Stepwise changes to a nanobody designed against ribonuclease P protein

The target was the protein component of Leptospirillum ribonuclease P, the enzyme that trims the 5′ ends of precursor tRNAs. The site comprised a stretch of β-sheet, an adjacent helix and nearby loops.

Target sequence: MKAIPLSRSQIQSLIESPGIKFVCPSFVLLCRLSPEQRLSILVGKKLGKAVNRNRIRRRLRESFRQTDGFPSGEYALMGRSPSLTVPFETLLEQMGDACRTLNRMKA

Starting nanobody: QVQLVETGGGLVQAGGSLRLSCAASGSTFSRYSYGWFRQAPGKEREFVATILSRGSSTYYADSVKGRFTISRDNGKNMVYLQMHSLKPEDTAIYYCAALLGGGVESSAGYDYWGQGTQVTVSS

This is the structural model for those sequences.
């Protein structure tokens, strides 16, 4: 079992009262520190057709997975339109920036 | 290393307008998001506005939405805060801050800070 998703109620709670909200061109990352690691990818229908939304989900999930150092916690990644089209290296850079910022704020 | 210098503060009557400028020097300007924060006497530093790296996406505190506009000029490495319909409650020291990659509403997340510029709104 790799990443466990958030329940519907956990998503609602995180959106209403995130511990940290990091906003960048390709995504919004909501985080609440927790002993359990949970991740959900939220991609609204306004971002395109299902094939494109699934591509955004895969790219965001993979960039999160490739980024070492995220503290244990509940995470919601909300896609923004650039997450479909930017080079994957750009997405990794933005995810790394998010991770660094979270660790700075956690300390 | 980024250095930030704010200018444009001053005294203005309620209902007036003022434009703050933040000159950024050092590392790649386009990689940074910039925020304006303000601190009134005896209060905590509070979020005002942010403009994201690599684009024009902007976010505002509810108390200034519709009255303040943040913008950036990537050619001149400048960040601006255009303030309209100023109120005495807007009186504060305004700080420019830089954060690599994205923005947060907490001052604790920002990498670099300017020295601040005073804005005083008389009633």
């Amino acid at each position: 079992m790799k990443a466990i998703p958030l329940s519907r109620s956990q998503i609602q709670s995180l959106i209403e009262s995130p511990g940290i909200k990091f906003v960048c061109p390709s995504f919004v990352l909501l985080c609440r520190l927790s002993p359990e690691q949970r991740l959900s990818i939220l991609v609204g229908k306004k971002l395109g057709k299902a094939v494109n939304r699934n591509r955004i989900r895969r790219r965001l999930r993979e960039s999160f997975r490739q980024t070492d150092g995220f503290p244990s916690g509940e995470y919601a990644l909300m896609g923004r339109s650039p997450s479909l089209t930017v080079p994957f290296e750009t997405l990794l850079e933005q995810m790394g920036d998010a991770c660094r910022t979270l660790n700075r704020m956690k300390a | 290393q980024v250095q930030l210098v704010e200018t444009g503060g001053g005294l203005v009557q309620a209902g007036g307008s003022l434009r703050l400028s933040c000159a950024a020097s050092g590392s790649t300007f386009s990689r940074y998001s910039y925020g304006w924060f303000r601190q009134a006497p005896g209060k905590e530093r509070e979020f005002v506005a942010t403009i994201l790296s690599r684009g024009s996406s902007t976010y505002y505190a509810d108390s200034v939405k519709g009255r303040f506009t943040i913008s950036r000029d990537n050619g001149k490495n400048m960040v601006y805060l255009q303030m309209h319909s100023l109120k005495p409650e807007d009186t504060a020291i305004y700080y420019c801050a830089a954060l690599l990659g994205g923005g947060v509403e907490s001052s604790a997340g920002y990498d670099y800070w300017g020295q601040g510029t005073q804005v005083t709104v008389s009633s």

Residues were numbered sequentially along each chain, not by an antibody scheme. Each round altered the baseline, the best design so far, and was compared with it. All structures and outcomes were computed rather than measured, and real binding may differ.

Round 1. Serine 106 in the binder's CDR3 loop, which grazed target Met105, was changed to asparagine. The change was predicted to be harmless but no help, and was not kept. Asn106 rested more fully against Met105, apparently too small a gain to matter.

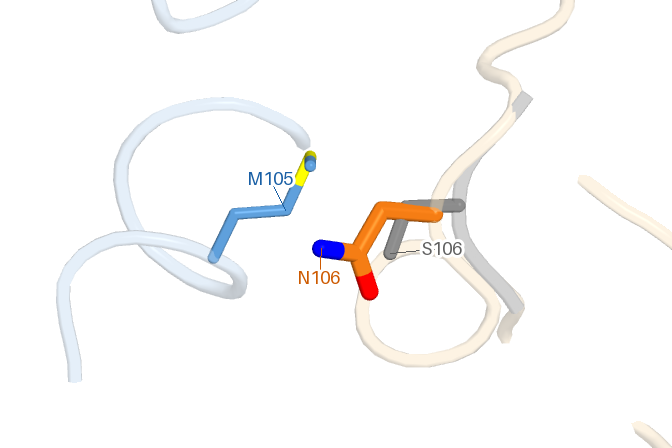
Serine 106 to asparagine beside target Met105, with the old side chain gray, the new one orange and the target blue. Only one of the repeated predictions is pictured each time, with dashes for its possible hydrogen bonds; some don't hold up in repeat predictions, and the text doesn't count them.

Round 2. Three changes came together: tyrosine 59 to phenylalanine in CDR2, and leucine 99 to valine and glycine 109 to aspartate in CDR3. Tyr59 had touched target Val23 and hydrogen-bonded to target Arg80, Leu99 had met target Thr101, and the Gly109 backbone had hydrogen-bonded to target Arg104. The variant was predicted to bind far worse. It could not be placed reliably, and no single change could be blamed.

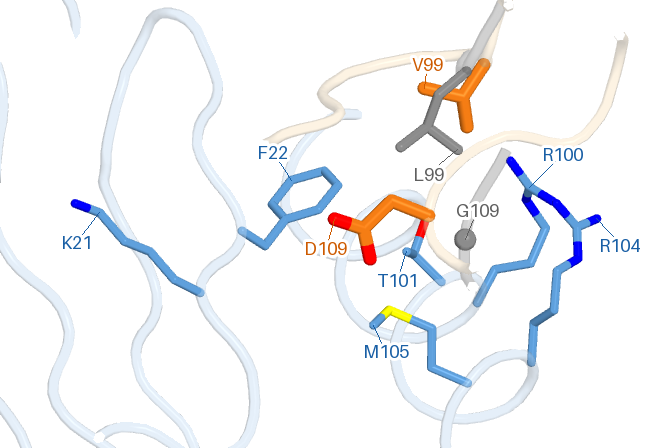
Glycine 109 to aspartate and leucine 99 to valine, overlaid on the earlier pose near target Thr101 and Arg104.

Round 3. Glycine 102 in CDR3, lightly touching target Phe22, Val23 and Cys24, was changed to methionine. Predicted binding stayed about the same, and the baseline stood. Met102 lay against target Phe22, Cys24, Asp97, Ala98 and Thr101, and binder Glu105 engaged target Lys21. Binder Arg31 lost its salt bridges to target Glu93 and Asp97, so gains and losses may have balanced.

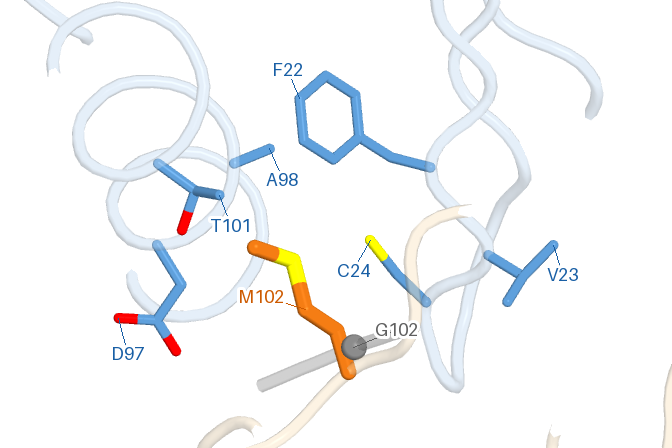
Glycine 102 to methionine among target Phe22, Cys24, Asp97, Ala98 and Thr101.

Round 4. Changing tyrosine 59 to serine removed the side chain that reached target Val23 and Arg80. This was predicted to be harmless, though without benefit, and was not adopted. Ser59 made no lasting contact and binder Leu100 left target Asp97, suggesting that these interactions were dispensable.

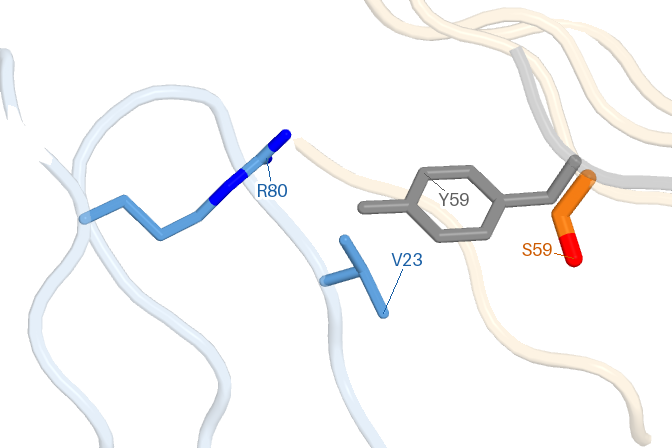
Tyrosine 59 to serine, with target Val23 and Arg80.

Round 5. Valine 104 in CDR3, seated against target Phe22 and Met105, was changed to lysine. The design was predicted to bind much worse. No dependable complex emerged, plausibly because a long, charged side chain was ill suited to this nonpolar patch.

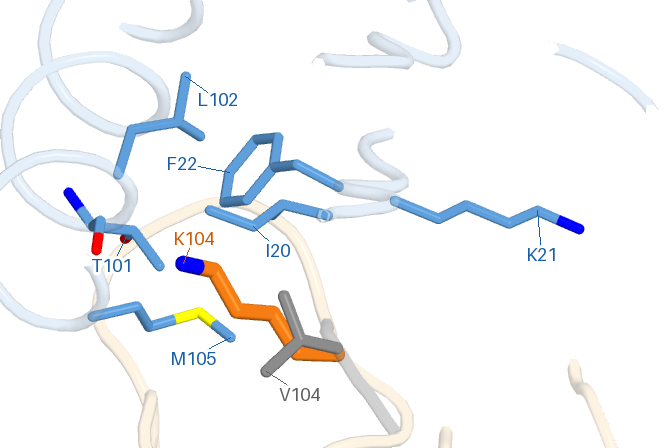
Valine 104 to lysine, overlaid on the earlier pose near target Phe22, Thr101 and Met105.

Round 6. Glycine 102 to threonine added a small polar side chain where the binder had skimmed target Phe22, Val23 and Cys24. The change was predicted to be harmful. Thr102 hydrogen-bonded to the target's Val23 backbone and touched its Asp97, while contacts elsewhere shifted much as with methionine. Threonine may have brought the same losses without methionine's broad nonpolar packing.

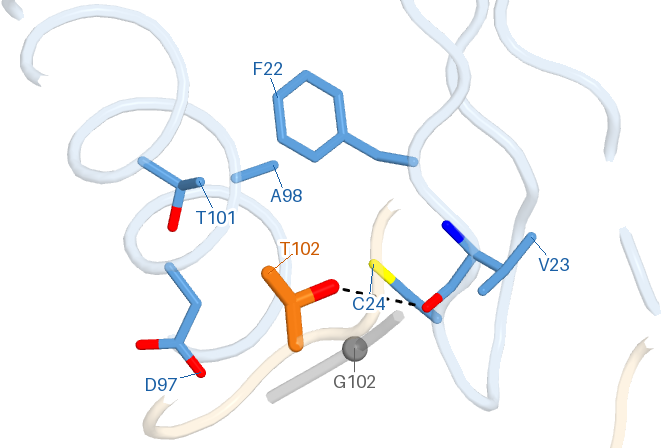
Glycine 102 to threonine among target Phe22, Val23, Cys24 and Asp97.

Round 7. Valine 104, the neighbor of target Phe22 and Met105, was changed to tyrosine. Far worse binding was predicted, and the binder's placement became uncertain. Together with the lysine result, this suggested a space suited to a compact nonpolar residue.

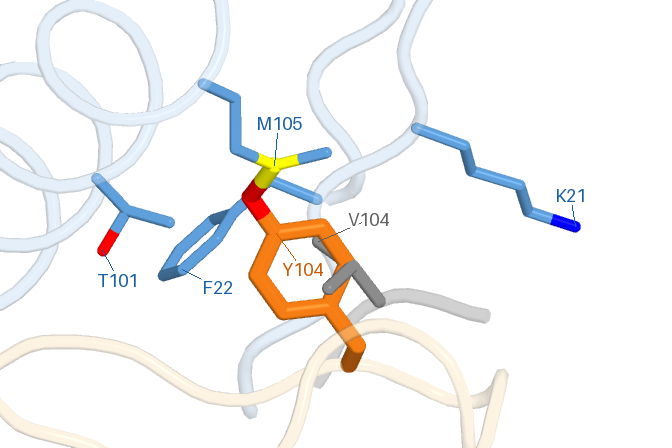
Valine 104 to tyrosine, with target Lys21, Phe22, Thr101 and Met105.

Round 8. Leucine 99, which leaned on target Thr101, was changed to proline. This was predicted to be very harmful, and no reliable pose was found. Proline restricts the backbone and lacks an amide hydrogen, so it may have distorted the base of CDR3 besides removing leucine's packing.

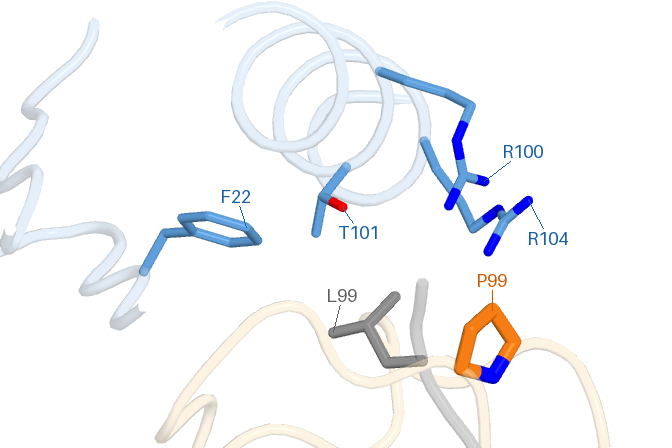
Leucine 99 to proline, overlaid on the earlier pose near target Phe22, Arg100, Thr101 and Arg104.

Round 9. Glycine 102, in faint contact with target Phe22, Val23 and Cys24, was changed to tryptophan. The variant was predicted to bind far worse and had no well-defined position on the target. The space that accepted flexible methionine was probably too tight for a rigid double ring.

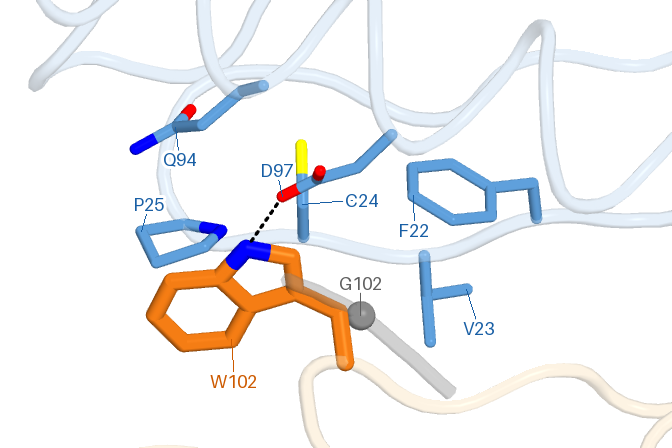
Glycine 102 to tryptophan among target Phe22, Cys24, Pro25, Gln94 and Asp97.

Round 10. Alanine 108 in CDR3, which brushed target Arg104 and Met105, was changed to valine. The predicted effect was neutral, so alanine stayed. Val108 made the same marginal contacts, and its extra bulk apparently added little packing.

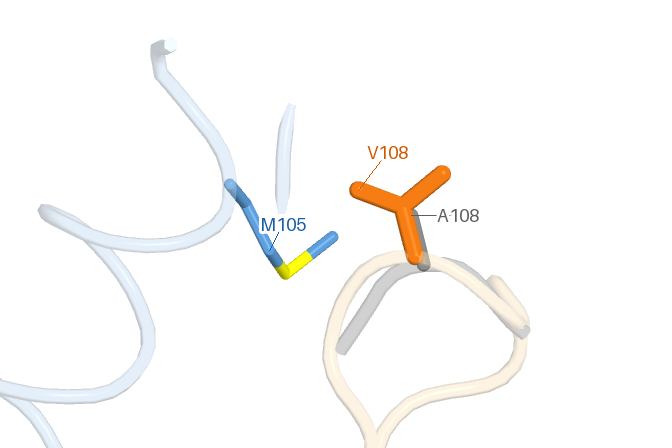
Alanine 108 to valine beside target Met105.

Round 11. Leucine 100 to phenylalanine altered a CDR3 residue lying against target Asp97. The design was predicted to bind worse. Phe100 scarcely reached target Asp97 and Arg100. Binder Arg31 and Asp111 lost their respective salt bridges to those residues, although binder Glu105 gained one to target Lys21. The ring may have sat poorly against the charged helix surface.

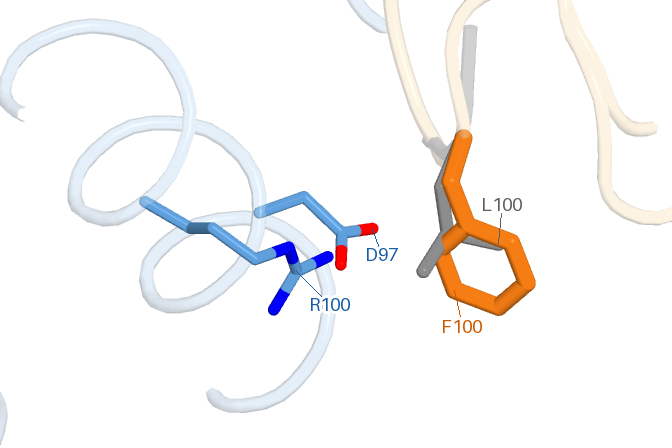
Leucine 100 to phenylalanine, with target Asp97 and Arg100.

Round 12. Arginine 54 in CDR2, salt-bridged to target Glu93, was changed to aspartate. The charge reversal was predicted to be helpful and entered the baseline. Asp54 only grazed target Pro25 and Arg80, and binder Arg31 lost its packing with target Glu93 and its salt bridge to target Asp97. The contacts did not explain the gain, though a negative charge may have been more welcome near Arg80.

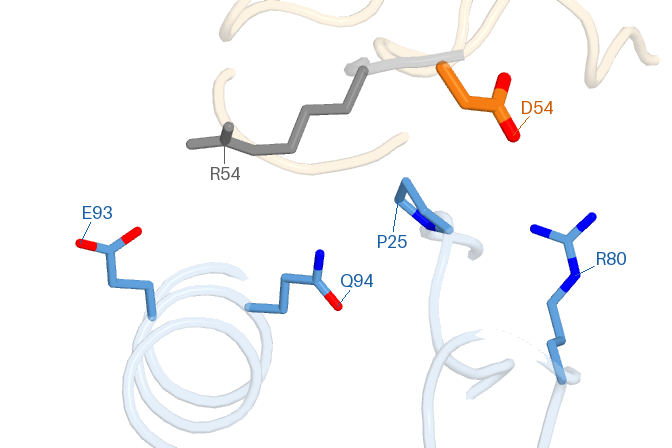
Arginine 54 to aspartate, with target Pro25, Arg80, Glu93 and Gln94.

Round 13. Glycine 101 in CDR3, loosely touching target Phe22, Cys24, Pro25 and Asp97, was changed to glutamate. Binding was predicted to be much worse. Glu101 pressed against target Gln94 and Asp97, and binder Leu99 came away from target Thr101. Repulsion from the target's nearby acidic Glu93 and Asp97 was the likely cause.

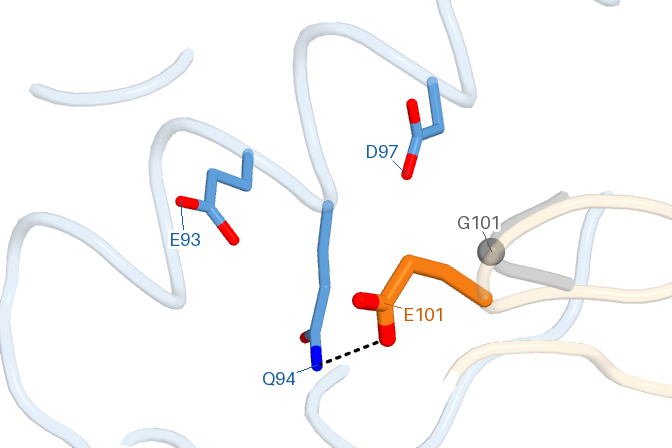
Glycine 101 to glutamate, with target Glu93, Gln94 and Asp97.

Round 14. Leucine 52 to isoleucine in CDR2 accompanied glycine 103 to proline and tyrosine 110 to histidine in CDR3. Leu52 had covered target Val23, Cys24 and Pro25, Gly103 had shared a backbone hydrogen bond with Val23, and Tyr110 had brushed target Arg104. The set was predicted to be very harmful and gave no trustworthy pose. Proline could have disrupted the backbone pairing, but its effect was not isolated.

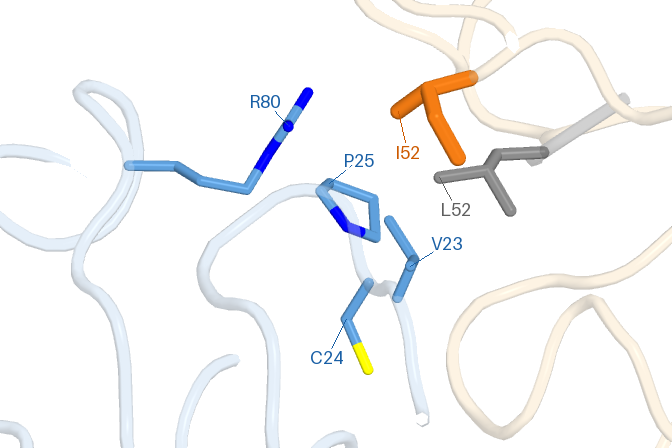
Leucine 52 to isoleucine, with target Val23, Cys24, Pro25 and Arg80.

Round 15. Aspartate 111 in CDR3, which formed salt bridges with target Arg100 and Arg104, was changed to proline. The variant was predicted to bind better and became the baseline. Pro111 rested on Arg104, and binder Asp54 settled against target Pro25. Proline may have steadied the end of the loop enough to outweigh the lost charge pairs.

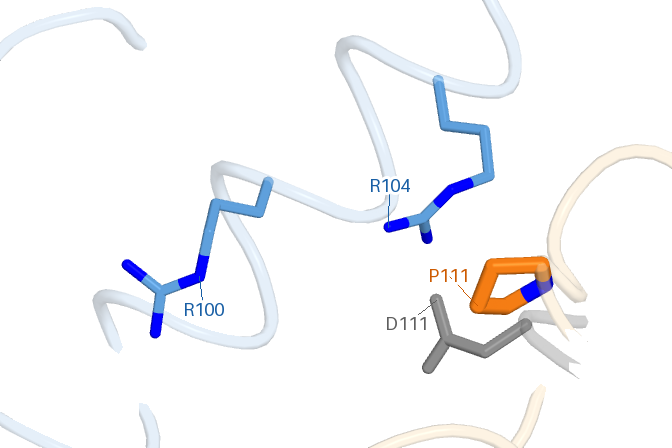
Aspartate 111 to proline, with target Arg100 and Arg104.

Round 16. Serine 53 in CDR2, just within reach of target Pro25, was changed to glutamate. Predicted binding was essentially unchanged, and serine was retained. Glu53 made closer contact with Pro25 but gained no salt bridge, which perhaps limited its value.

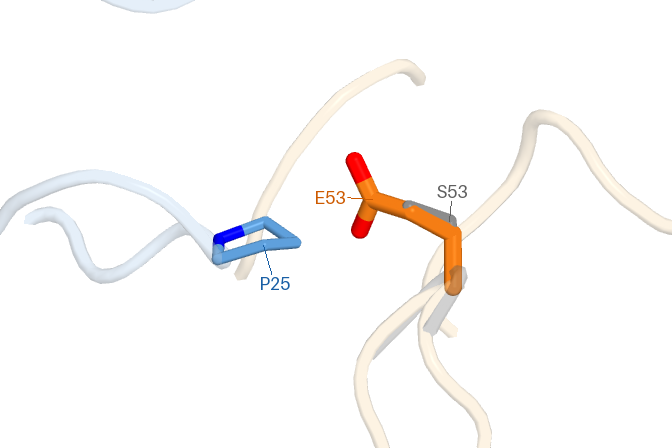
Serine 53 to glutamate beside target Pro25.

Round 17. The changes were tyrosine 59 to phenylalanine, glycine 102 to isoleucine and, also in CDR3, glutamate 105 to tyrosine. In this baseline Tyr59 touched target Val23, Gly102 skimmed target Phe22, Val23 and Cys24, and Glu105 had no stable partner. Together they were predicted to be helpful, and all were carried forward. Phe59 met target Val23 and Arg80, while Ile102 bridged the target's strand (Phe22, Cys24) and helix (Asp97, Ala98). Tyr105 lay over target Lys21 and Val23, pairing backbones with Lys21. Binder Ala108 gained contact with target Met105, and binder Leu100 left target Asp97. Added nonpolar packing and longer strand pairing probably contributed, but no single change could be credited.

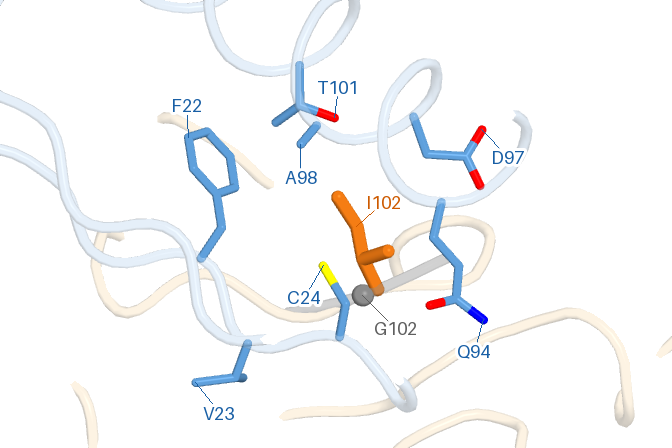
Glycine 102 to isoleucine among target Phe22, Cys24, Asp97 and Ala98.

Round 18. Leucine 52, resting on target Val23, Cys24 and Pro25, was changed to tyrosine. Worse binding was predicted. Tyr52 gained a hydrogen bond to target Gln94 but gave up Val23. Binder Asp54, Ser57 and Ala108 also lost contacts with target Pro25, Arg80 and Met105, respectively, suggesting that the larger ring shifted the binder.

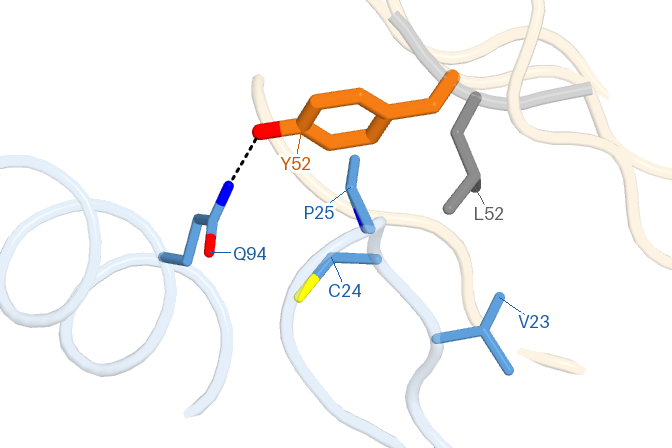
Leucine 52 to tyrosine, with target Val23, Cys24, Pro25 and Gln94.

Round 19. Tyrosine 105, which covered target Lys21 and Val23 and paired with the Lys21 backbone, was changed to proline. This was predicted to be severely harmful, and no reliable arrangement emerged. Proline probably interrupted the strand pairing while also removing the aromatic contact.

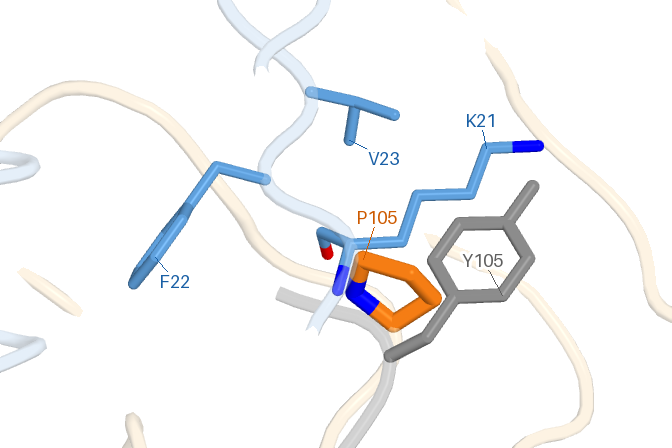
Tyrosine 105 to proline, overlaid on the earlier pose near target Lys21, Phe22 and Val23.

The best design came from round 17. It had a confidently modelled interface and was predicted to bind far better than the starting nanobody. It carried arginine 54 to aspartate, tyrosine 59 to phenylalanine, glycine 102 to isoleucine, glutamate 105 to tyrosine and aspartate 111 to proline.

Final nanobody: QVQLVETGGGLVQAGGSLRLSCAASGSTFSRYSYGWFRQAPGKEREFVATILSDGSSTFYADSVKGRFTISRDNGKNMVYLQMHSLKPEDTAIYYCAALLGIGVYSSAGYPYWGQGTQVTVSS

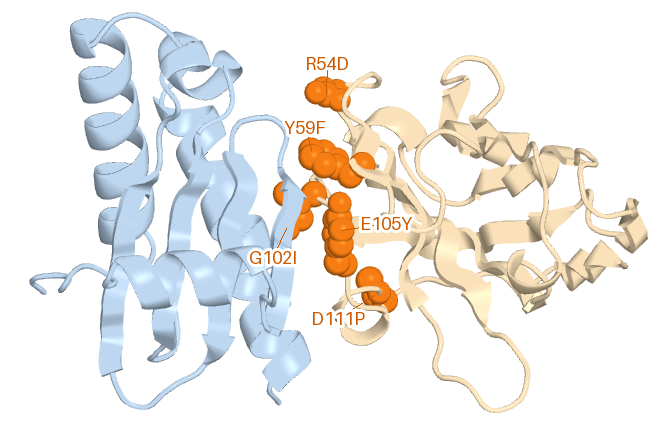
The final complex, with the target pale blue, the binder pale orange and side chains differing from the start as orange spheres.

Overall, the predictions favored a CDR3 that paired with the target's Lys21 and Val23 backbone through binder Tyr105 and Gly103, with nonpolar packing alongside. That packing came from a compact Val104 on target Phe22, Leu99 on target Thr101, and a medium-sized hydrophobic residue at binder position 102 between strand and helix. In CDR2, they favored leucine at 52 over target Val23 to Pro25 and aspartate rather than arginine at 54, with Ser57 and Phe59 meeting target Arg80. Binder Phe59, Ile102 and Tyr105 were supported only as a group. Salt bridges to the helix were not always worth keeping, since proline was preferred to aspartate at binder position 111.

On the binder, the predictions disfavored proline at 99 or 105, an acid at 101 near target Glu93 and Asp97, lysine at 104, threonine at 102, and the bulky aromatic residues tried at 52, 100, 102 and 104.